# Designing a nanobody against an ASCH domain-containing protein

The target is an ASCH domain-containing protein from *Parachlamydia acanthamoebae*.

Target sequence: MLDINVEDQFFKLIKQGKKTVEGRLAKSKFLNLAPGDCLRINNQLIVFVQRVDCYPFFRDMLFHEGLKNVLPGCASLDEGENIYYRFYSREDEKKFGVIAVKLKLE

Starting nanobody, numbered sequentially along the chain: QVQLVESGGALVQPGGSLRLSCAASGFTVSTAFMRWYRQAPGKEREWVAGMIAIIDSTSYEDSVKGRFTISRDDARNTVYLQMNSLKPEDTAVYYCNVLLRRIYWGQGTQVTVSS

A model of the two together, with the target as the first chain:
Amino acid sequence: MLDINVEDQFFKLIKQGKKTVEGRLAKSKFLNLAPGDCLRINNQLIVFVQRVDCYPFFRDMLFHEGLKNVLPGCASLDEGENIYYRFYSREDEKKFGVIAVKLKLE
Amino acid sequence: QVQLVESGGALVQPGGSLRLSCAASGFTVSTAFMRWYRQAPGKEREWVAGMIAIIDSTSYEDSVKGRFTISRDDARNTVYLQMNSLKPEDTAVYYCNVLLRRIYWGQGTQVTVSS
Repeated sequence: MLDINVEDQFFKLIKQGKKTVEGRLAKSKFLNLAPGDCLRINNQLIVFVQRVDCYPFFRDMLFHEGLKNVLPGCASLDEGENIYYRFYSREDEKKFGVIAVKLKLE
Repeated sequence: QVQLVESGGALVQPGGSLRLSCAASGFTVSTAFMRWYRQAPGKEREWVAGMIAIIDSTSYEDSVKGRFTISRDDARNTVYLQMNSLKPEDTAVYYCNVLLRRIYWGQGTQVTVSS
């Protein structure tokens, strides 16, 4: 139903069941995302939304969801936060907040 | 139970002003991340303004900066959108929402700017 693109290294971790949470800005197509919805990742993998949780900042998400579940292999919250800021601005974070999507493989 | 109820939408002339209210229950606006969105006929919902109350941060979409102001009244547990210098392109249904464990939406209130 909803199409998203994920960088290849993280896509592999999703397929392996190691990355179980996908983090995004809480805007646009994510505004109405709900448990039971389907995501199609990289036009290849279909996963189900198990749950959704929102946070004001990426750091809050990384802390509460668990760094290993969002960014397997990342060493610290500081490193994880910096990874997200390579893709998203702090301005957009303040505008939209963050949505954490717990994925269920089928 | 989280609930948001918008009010204050009306028909106004170009250049006019309106204040929208978003009455909240089930959570406290003084620590919340509250936002205003709008949807014009045939268009997608677009972000208008937001407030992260705990850090006193406010943000605005470029086309409304200087004309719209988001504010809150903690005693009434209510968030406002003051809209000044209204233009026909501001015509839309206006929604408030809150970011908690998920996004909760109000029912919307209609603003029409027309001669």

All structures and binding changes described here are computed predictions, not experimental observations.

## 1. R35Y

The binder's R35, in CDR1, has no assignable contacts, because the starting design cannot be placed reliably on the target. If R35Y is engineered into this binder, the target is predicted to find it a looser partner. The placement remains uncertain, so contacts offer no explanation.

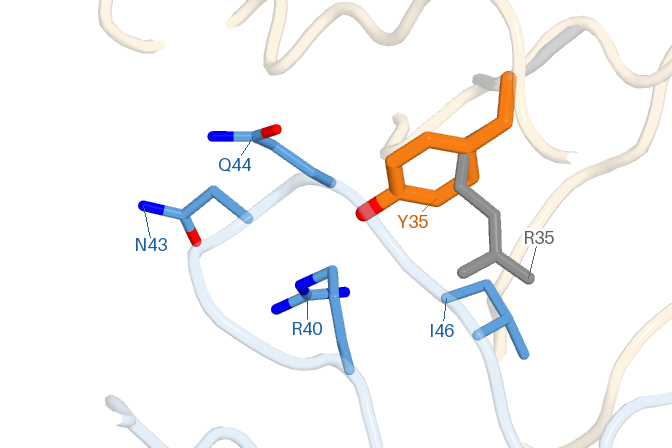
R35Y near target R40, N43, Q44 and I46, with the old binder overlaid on the new pose (old side chain gray, new orange, target blue). Only one of the repeated predictions is pictured each time, with dashes for its possible hydrogen bonds; some don't hold up in repeat predictions, and the text doesn't count them.

## 2. L99F

This replacement puts an aromatic ring at the binder's L99, a CDR3 residue with no known partners. The predicted effect on binding is unfavorable. No dependable pose emerges to show why.

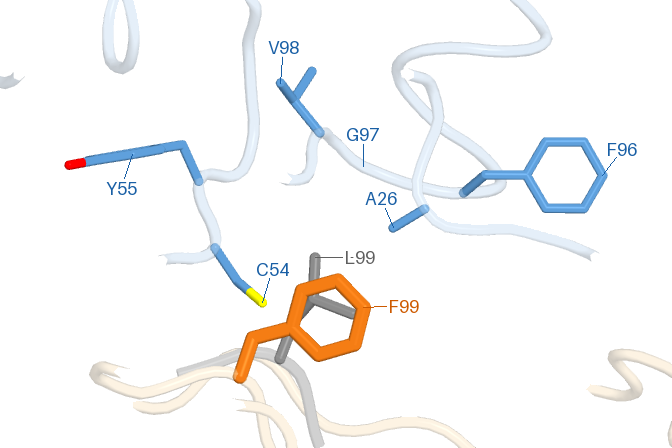
L99F near target C54, Y55, F96 and G97.

## 3. F33Y and R102Q

The binder gains a hydroxyl at F33 in CDR1 and loses a charge at R102 in CDR3; neither has defined contacts. The variant is predicted to bind worse. Its position is unresolved, and the two effects cannot be separated.

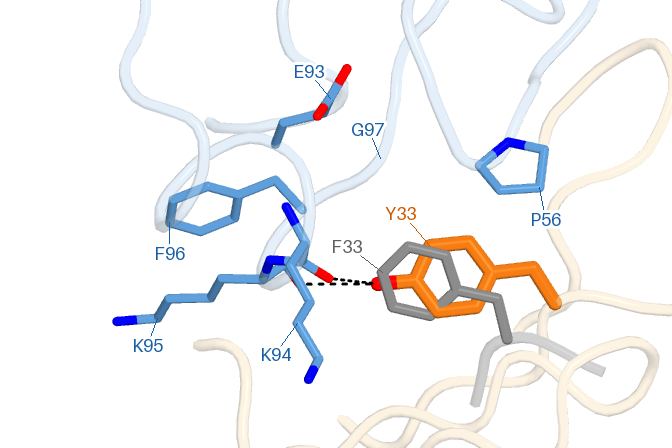
F33Y near target P56, K95, F96 and G97.

## 4. F33R

The binder's F33, still without known partners, becomes a positively charged arginine. The modelled interface binds worse, and the variant's orientation is too uncertain to suggest a cause.

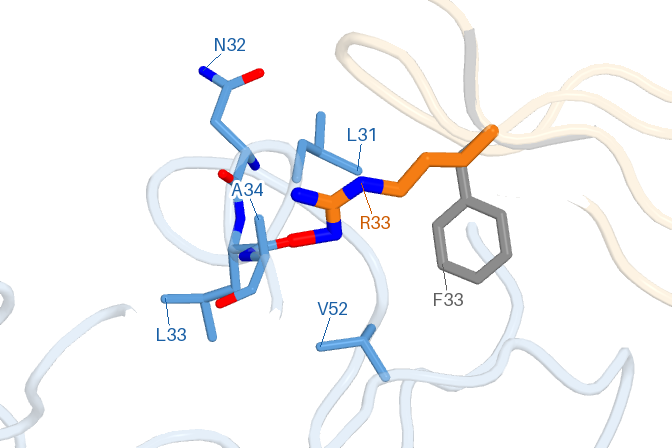
F33R near target L31, N32 and L33, with the old binder overlaid on the new pose.

## 5. L99D

A carboxylate replaces the hydrocarbon side chain of the binder's L99, whose contacts remain undefined. The target is expected to find this variant a looser partner. Again, there is no reliable complex to interpret.

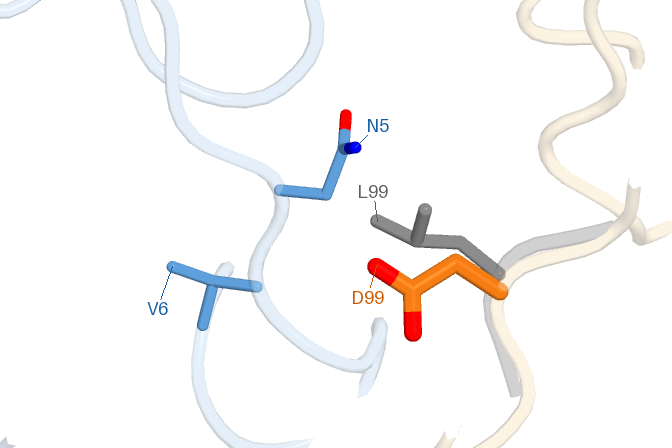
L99D near target N5 and V6, with the old binder overlaid on the new pose.

## 6. I55M and I103V

Two binder isoleucines without established contacts change: I55 in CDR2 to flexible methionine, and I103 in CDR3 to smaller valine. The computed call on binding is unfavorable. With the pose unsettled, neither can be singled out, and the starting design remains the running best.

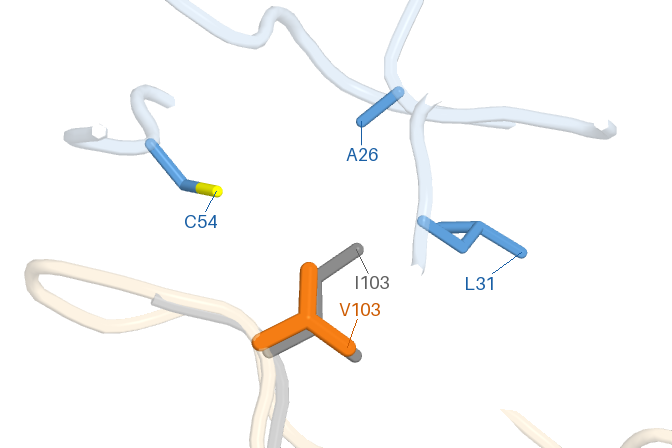
I103V near target A26, L31 and C54.

## 7. T58I

The binder's T58, in CDR2, has no assigned partner, and isoleucine keeps its branching while removing its hydroxyl. The variant is predicted to bind far better and becomes the running best.

The binder now has a credible pose, yet I58 makes no consistent contact with the target. Contacts at this position do not explain the gain; one possibility is that isoleucine favors a suitable conformation of CDR2.

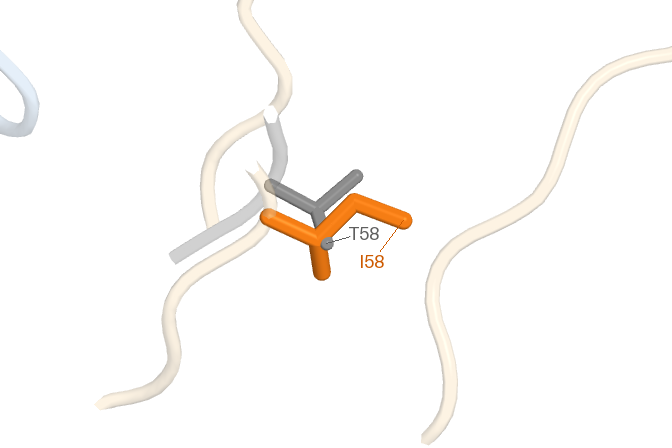
T58I, with no target residue close enough to draw.

## 8. L99D

L99D is now made in the T58I background, where the binder's L99 rests against target C54, Y55, P56 and G97. The interface is predicted to bind far worse, and the pose becomes unreliable. Aspartate probably pays a heavy price for shedding water in a site that suits a nonpolar side chain.

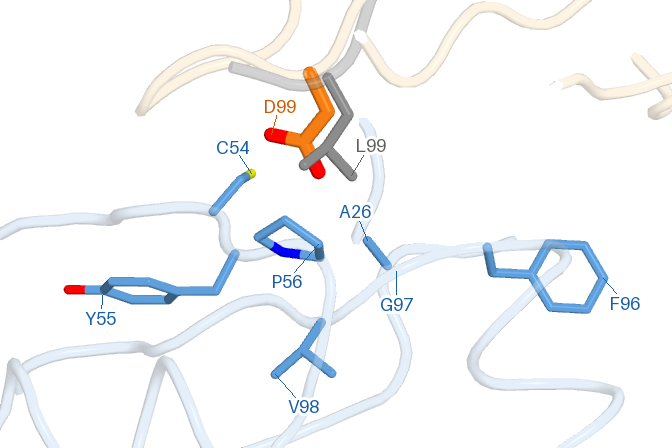
L99D overlaid on the earlier pose, near target C54, Y55, P56 and G97.

## 9. L99F and I103V

This variant enlarges the binder's L99, which lies on target C54, Y55, P56 and G97, and shortens I103, which meets target C54. The target is predicted to find it a far looser partner. No clear pose survives. Crowding at 99, lost contact at 103, or both could be responsible.

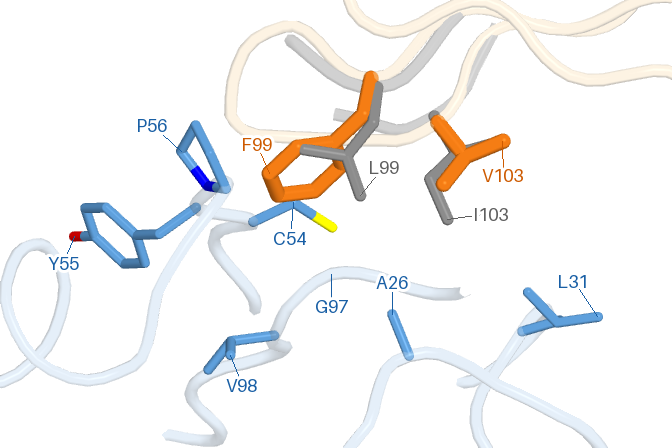
L99F and I103V overlaid on the earlier pose, near target L31, C54, Y55 and P56.

## 10. T28S and L100M

The binder's T28, in CDR1, has no persistent target contact, while L100, in CDR3, only grazes target C54. The predicted effect of the pair is favorable, and both enter the running best.

S28 remains free of lasting contacts, and M100 brushes target C54 and Y55. Methionine's flexibility may suit this edge of the interface, but the added contact is light and either replacement could account for the gain.

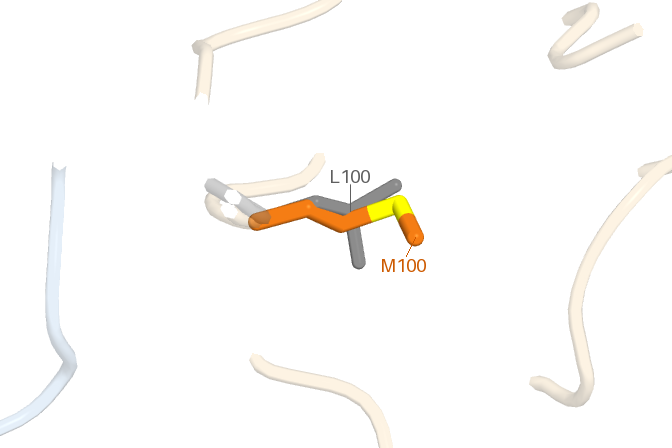
L100M, with no target residue close enough to draw.

## 11. L99V and R101L

The binder's L99 contacts target C54, Y55 and P56. Its CDR3 neighbor R101 lies against target D53 and Y55 and makes a backbone-to-backbone hydrogen bond with C54. The double variant is predicted to bind far worse and cannot be placed reliably. Valine shortens the reach at 99 and leucine removes a positive charge beside an aspartate; either might weaken the fit.

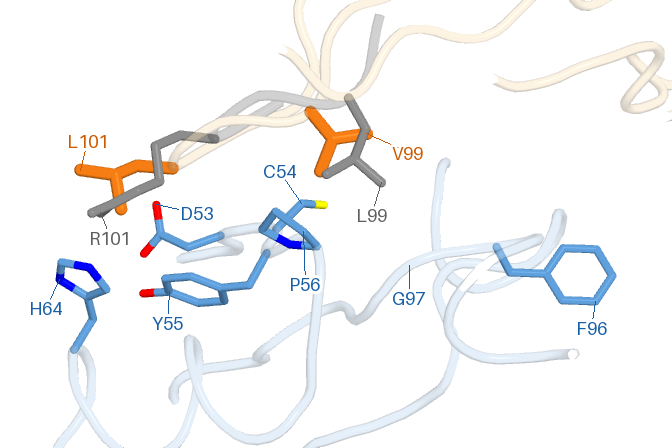
R101L and L99V near target D53, C54, Y55 and P56.

## 12. I54S

The binder's I54, in CDR2, makes no sustained contact with the target. With serine here, the modelled interface binds better, and I54S joins the running best.

S54 also lacks a steady partner, and the binder's R101 no longer rests on target Y55, so the contacts give no clear reason. A small polar residue may simply suit this loop position better than a hydrophobic one.

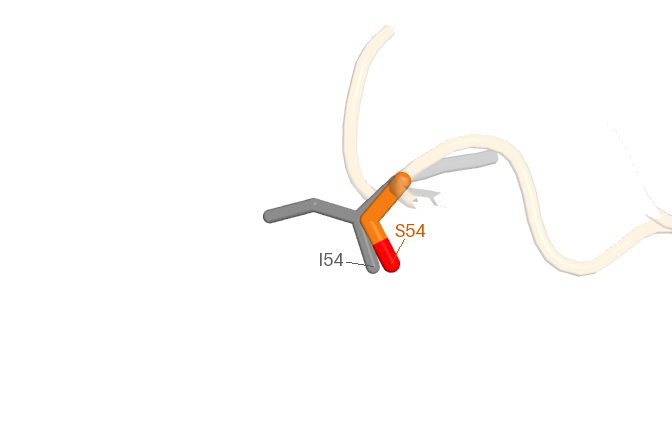
I54S, with no target residue close enough to draw.

## 13. F33D and R101I

The binder's F33 lies against target P56 and G97. R101 now forms a salt bridge with target D53, alongside its backbone bond to C54. With both replaced, the target is expected to find the binder a far looser partner. The pose is no longer dependable. Losing the aromatic surface, the charge pair, or both is a plausible cause.

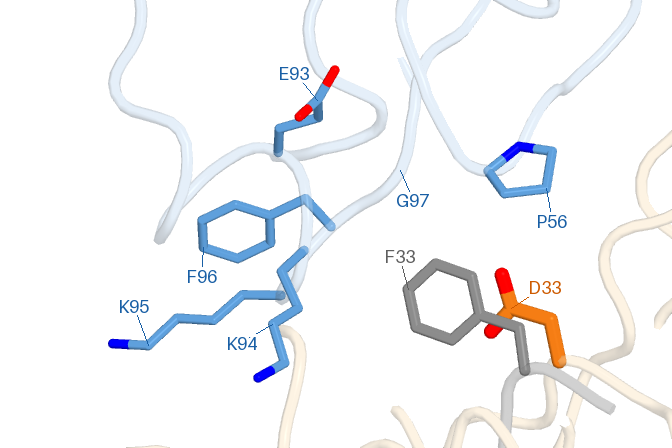
F33D near target P56, K95, F96 and G97.

## 14. M100W

Tryptophan replaces the binder's M100, which makes only glancing contact with target C54 and Y55. The computed call on binding is strongly unfavorable, and the placement becomes uncertain. Such light contacts explain little, though a large, rigid ring might disturb CDR3 between L99 and R101.

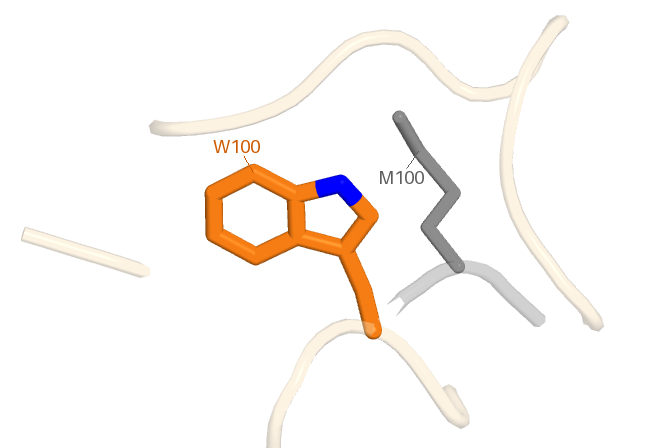
M100W, with no target residue close enough to draw.

## 15. L99I

The binder's L99, set against target C54, Y55 and P56, becomes its isomer. The L99I variant is predicted to bind far worse and has no trustworthy pose. Size and hydrophobicity are essentially unchanged, but isoleucine branches closer to the backbone. The site therefore seems to select leucine's shape, which would fit the other replacements tried here.

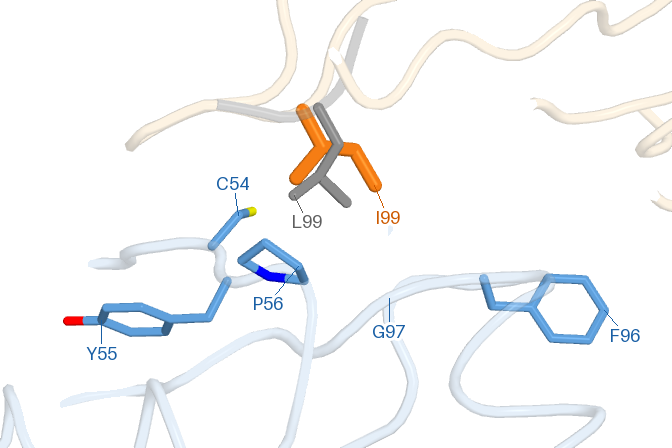
L99I near target C54, Y55 and P56.

## 16. I55V and R101L

The binder's I55 leans on target F57, while R101 pairs with target D53 and bonds to the C54 backbone. For this variant, the interface is predicted to bind far worse.

V55 only skims F57. L101 keeps the backbone bond but cannot form the salt bridge, and the binder's R35 loses its hydrogen bond to the target K95 backbone. Both replacements remove contact, so both may contribute.

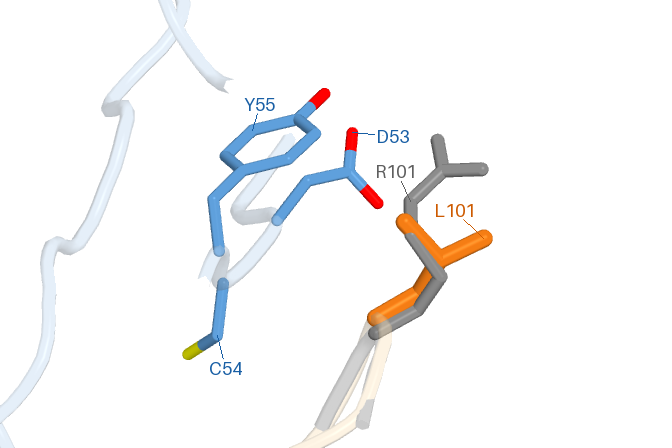
R101L near target D53, C54 and Y55.

## 17. I103V

Made alone, this replacement trims a single carbon from the binder's I103, which contacts target C54. The target is predicted to find the variant a far looser partner.

V103 meets target L31 instead. The binder's R35 also loses its bond to the target K95 backbone, and L99 loses target P56. These wider changes suggest that I103 helps seat the whole binder.

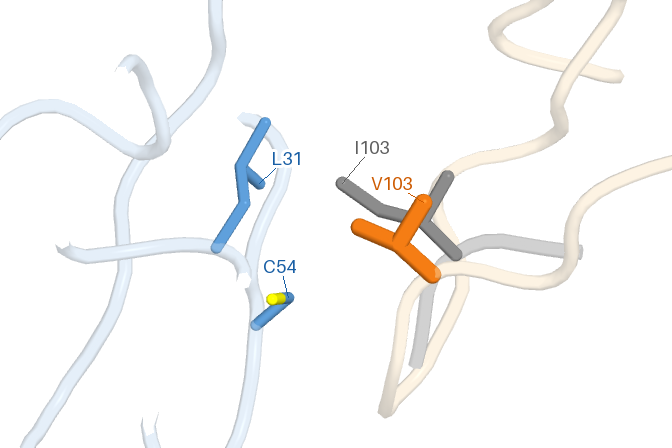
I103V near target L31 and C54.

## 18. R101Y

Tyrosine replaces the binder's R101, the partner of target D53 and the C54 backbone. The predicted effect on binding is strongly unfavorable.

Y101 retains the backbone bond, but the salt bridge disappears, as does a hydrogen bond from the binder's framework W47 to the target K95 backbone. This single replacement suggests that the positive charge matters, consistent with the leucine and isoleucine variants.

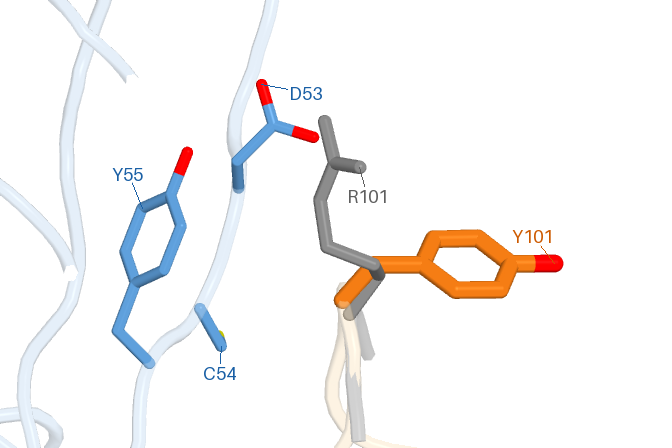
R101Y near target D53, C54 and Y55.

## 19. R35W and I52D

The binder's R35 hydrogen-bonds to the backbone of target K95 and F96, and I52, in CDR2, nestles against target F57 and K94. The variant is predicted to bind far worse and loses its defined pose. Tryptophan probably cannot reproduce arginine's bonds, and aspartate is a poor match for a phenyl ring, but their shares of the loss are unknown.

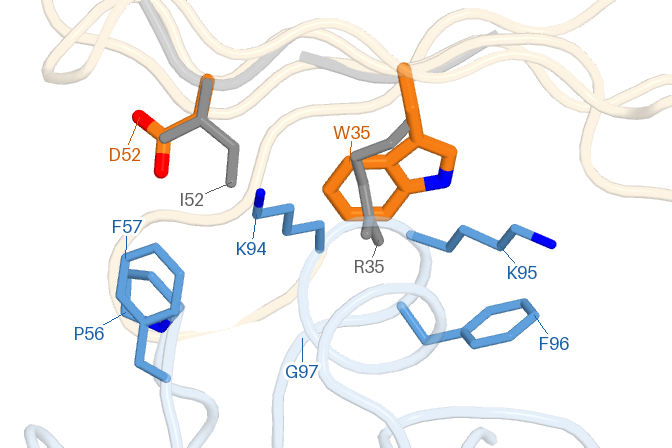
I52D and R35W overlaid on the earlier pose, near target F57, K94, K95 and F96.

## What the target wants from a binder

The best design overall is variant 12, carrying T28S, I54S, T58I and L100M. It is predicted to bind far better than the start, with moderate confidence in the modelled interface.

Final sequence: QVQLVESGGALVQPGGSLRLSCAASGFSVSTAFMRWYRQAPGKEREWVAGMIASIDSISYEDSVKGRFTISRDDARNTVYLQMNSLKPEDTAVYYCNVLMRRIYWGQGTQVTVSS

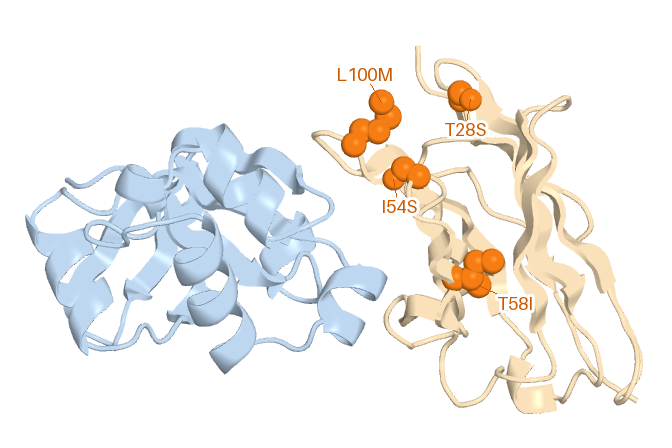
The final complex, with the target pale blue, the binder pale orange and side chains that differ from the start as orange spheres.

The modelled site spans the target's D53–Y55 strand, the P56–F57 loop, and helical K94–F96 with the adjoining G97. Along the strand, the predictions favor three binder residues: leucine at 99 against target C54, Y55 and P56; arginine at 101 for the salt bridge to target D53; and isoleucine at 103 against target C54. Single replacements support each.

Elsewhere, the model favors nonpolar cover for the loop, with binder F33 on target P56 and G97, and binder I52 and I55 on target F57. Binder R35 and W47 donate hydrogen bonds to the backbone at the helix end, and W47 also rests on target K95 and F96. These preferences are less certain: W47 is untested, and the others were changed only in pairs or before a reliable pose existed.

The predictions argue against charge or altered shape at binder position 99, a bulky ring at 100, an uncharged residue at 101 and a shorter one at 103. They favor keeping the central contacts intact and varying positions that touch the target little or not at all, where every predicted gain arose, most notably with isoleucine at 58.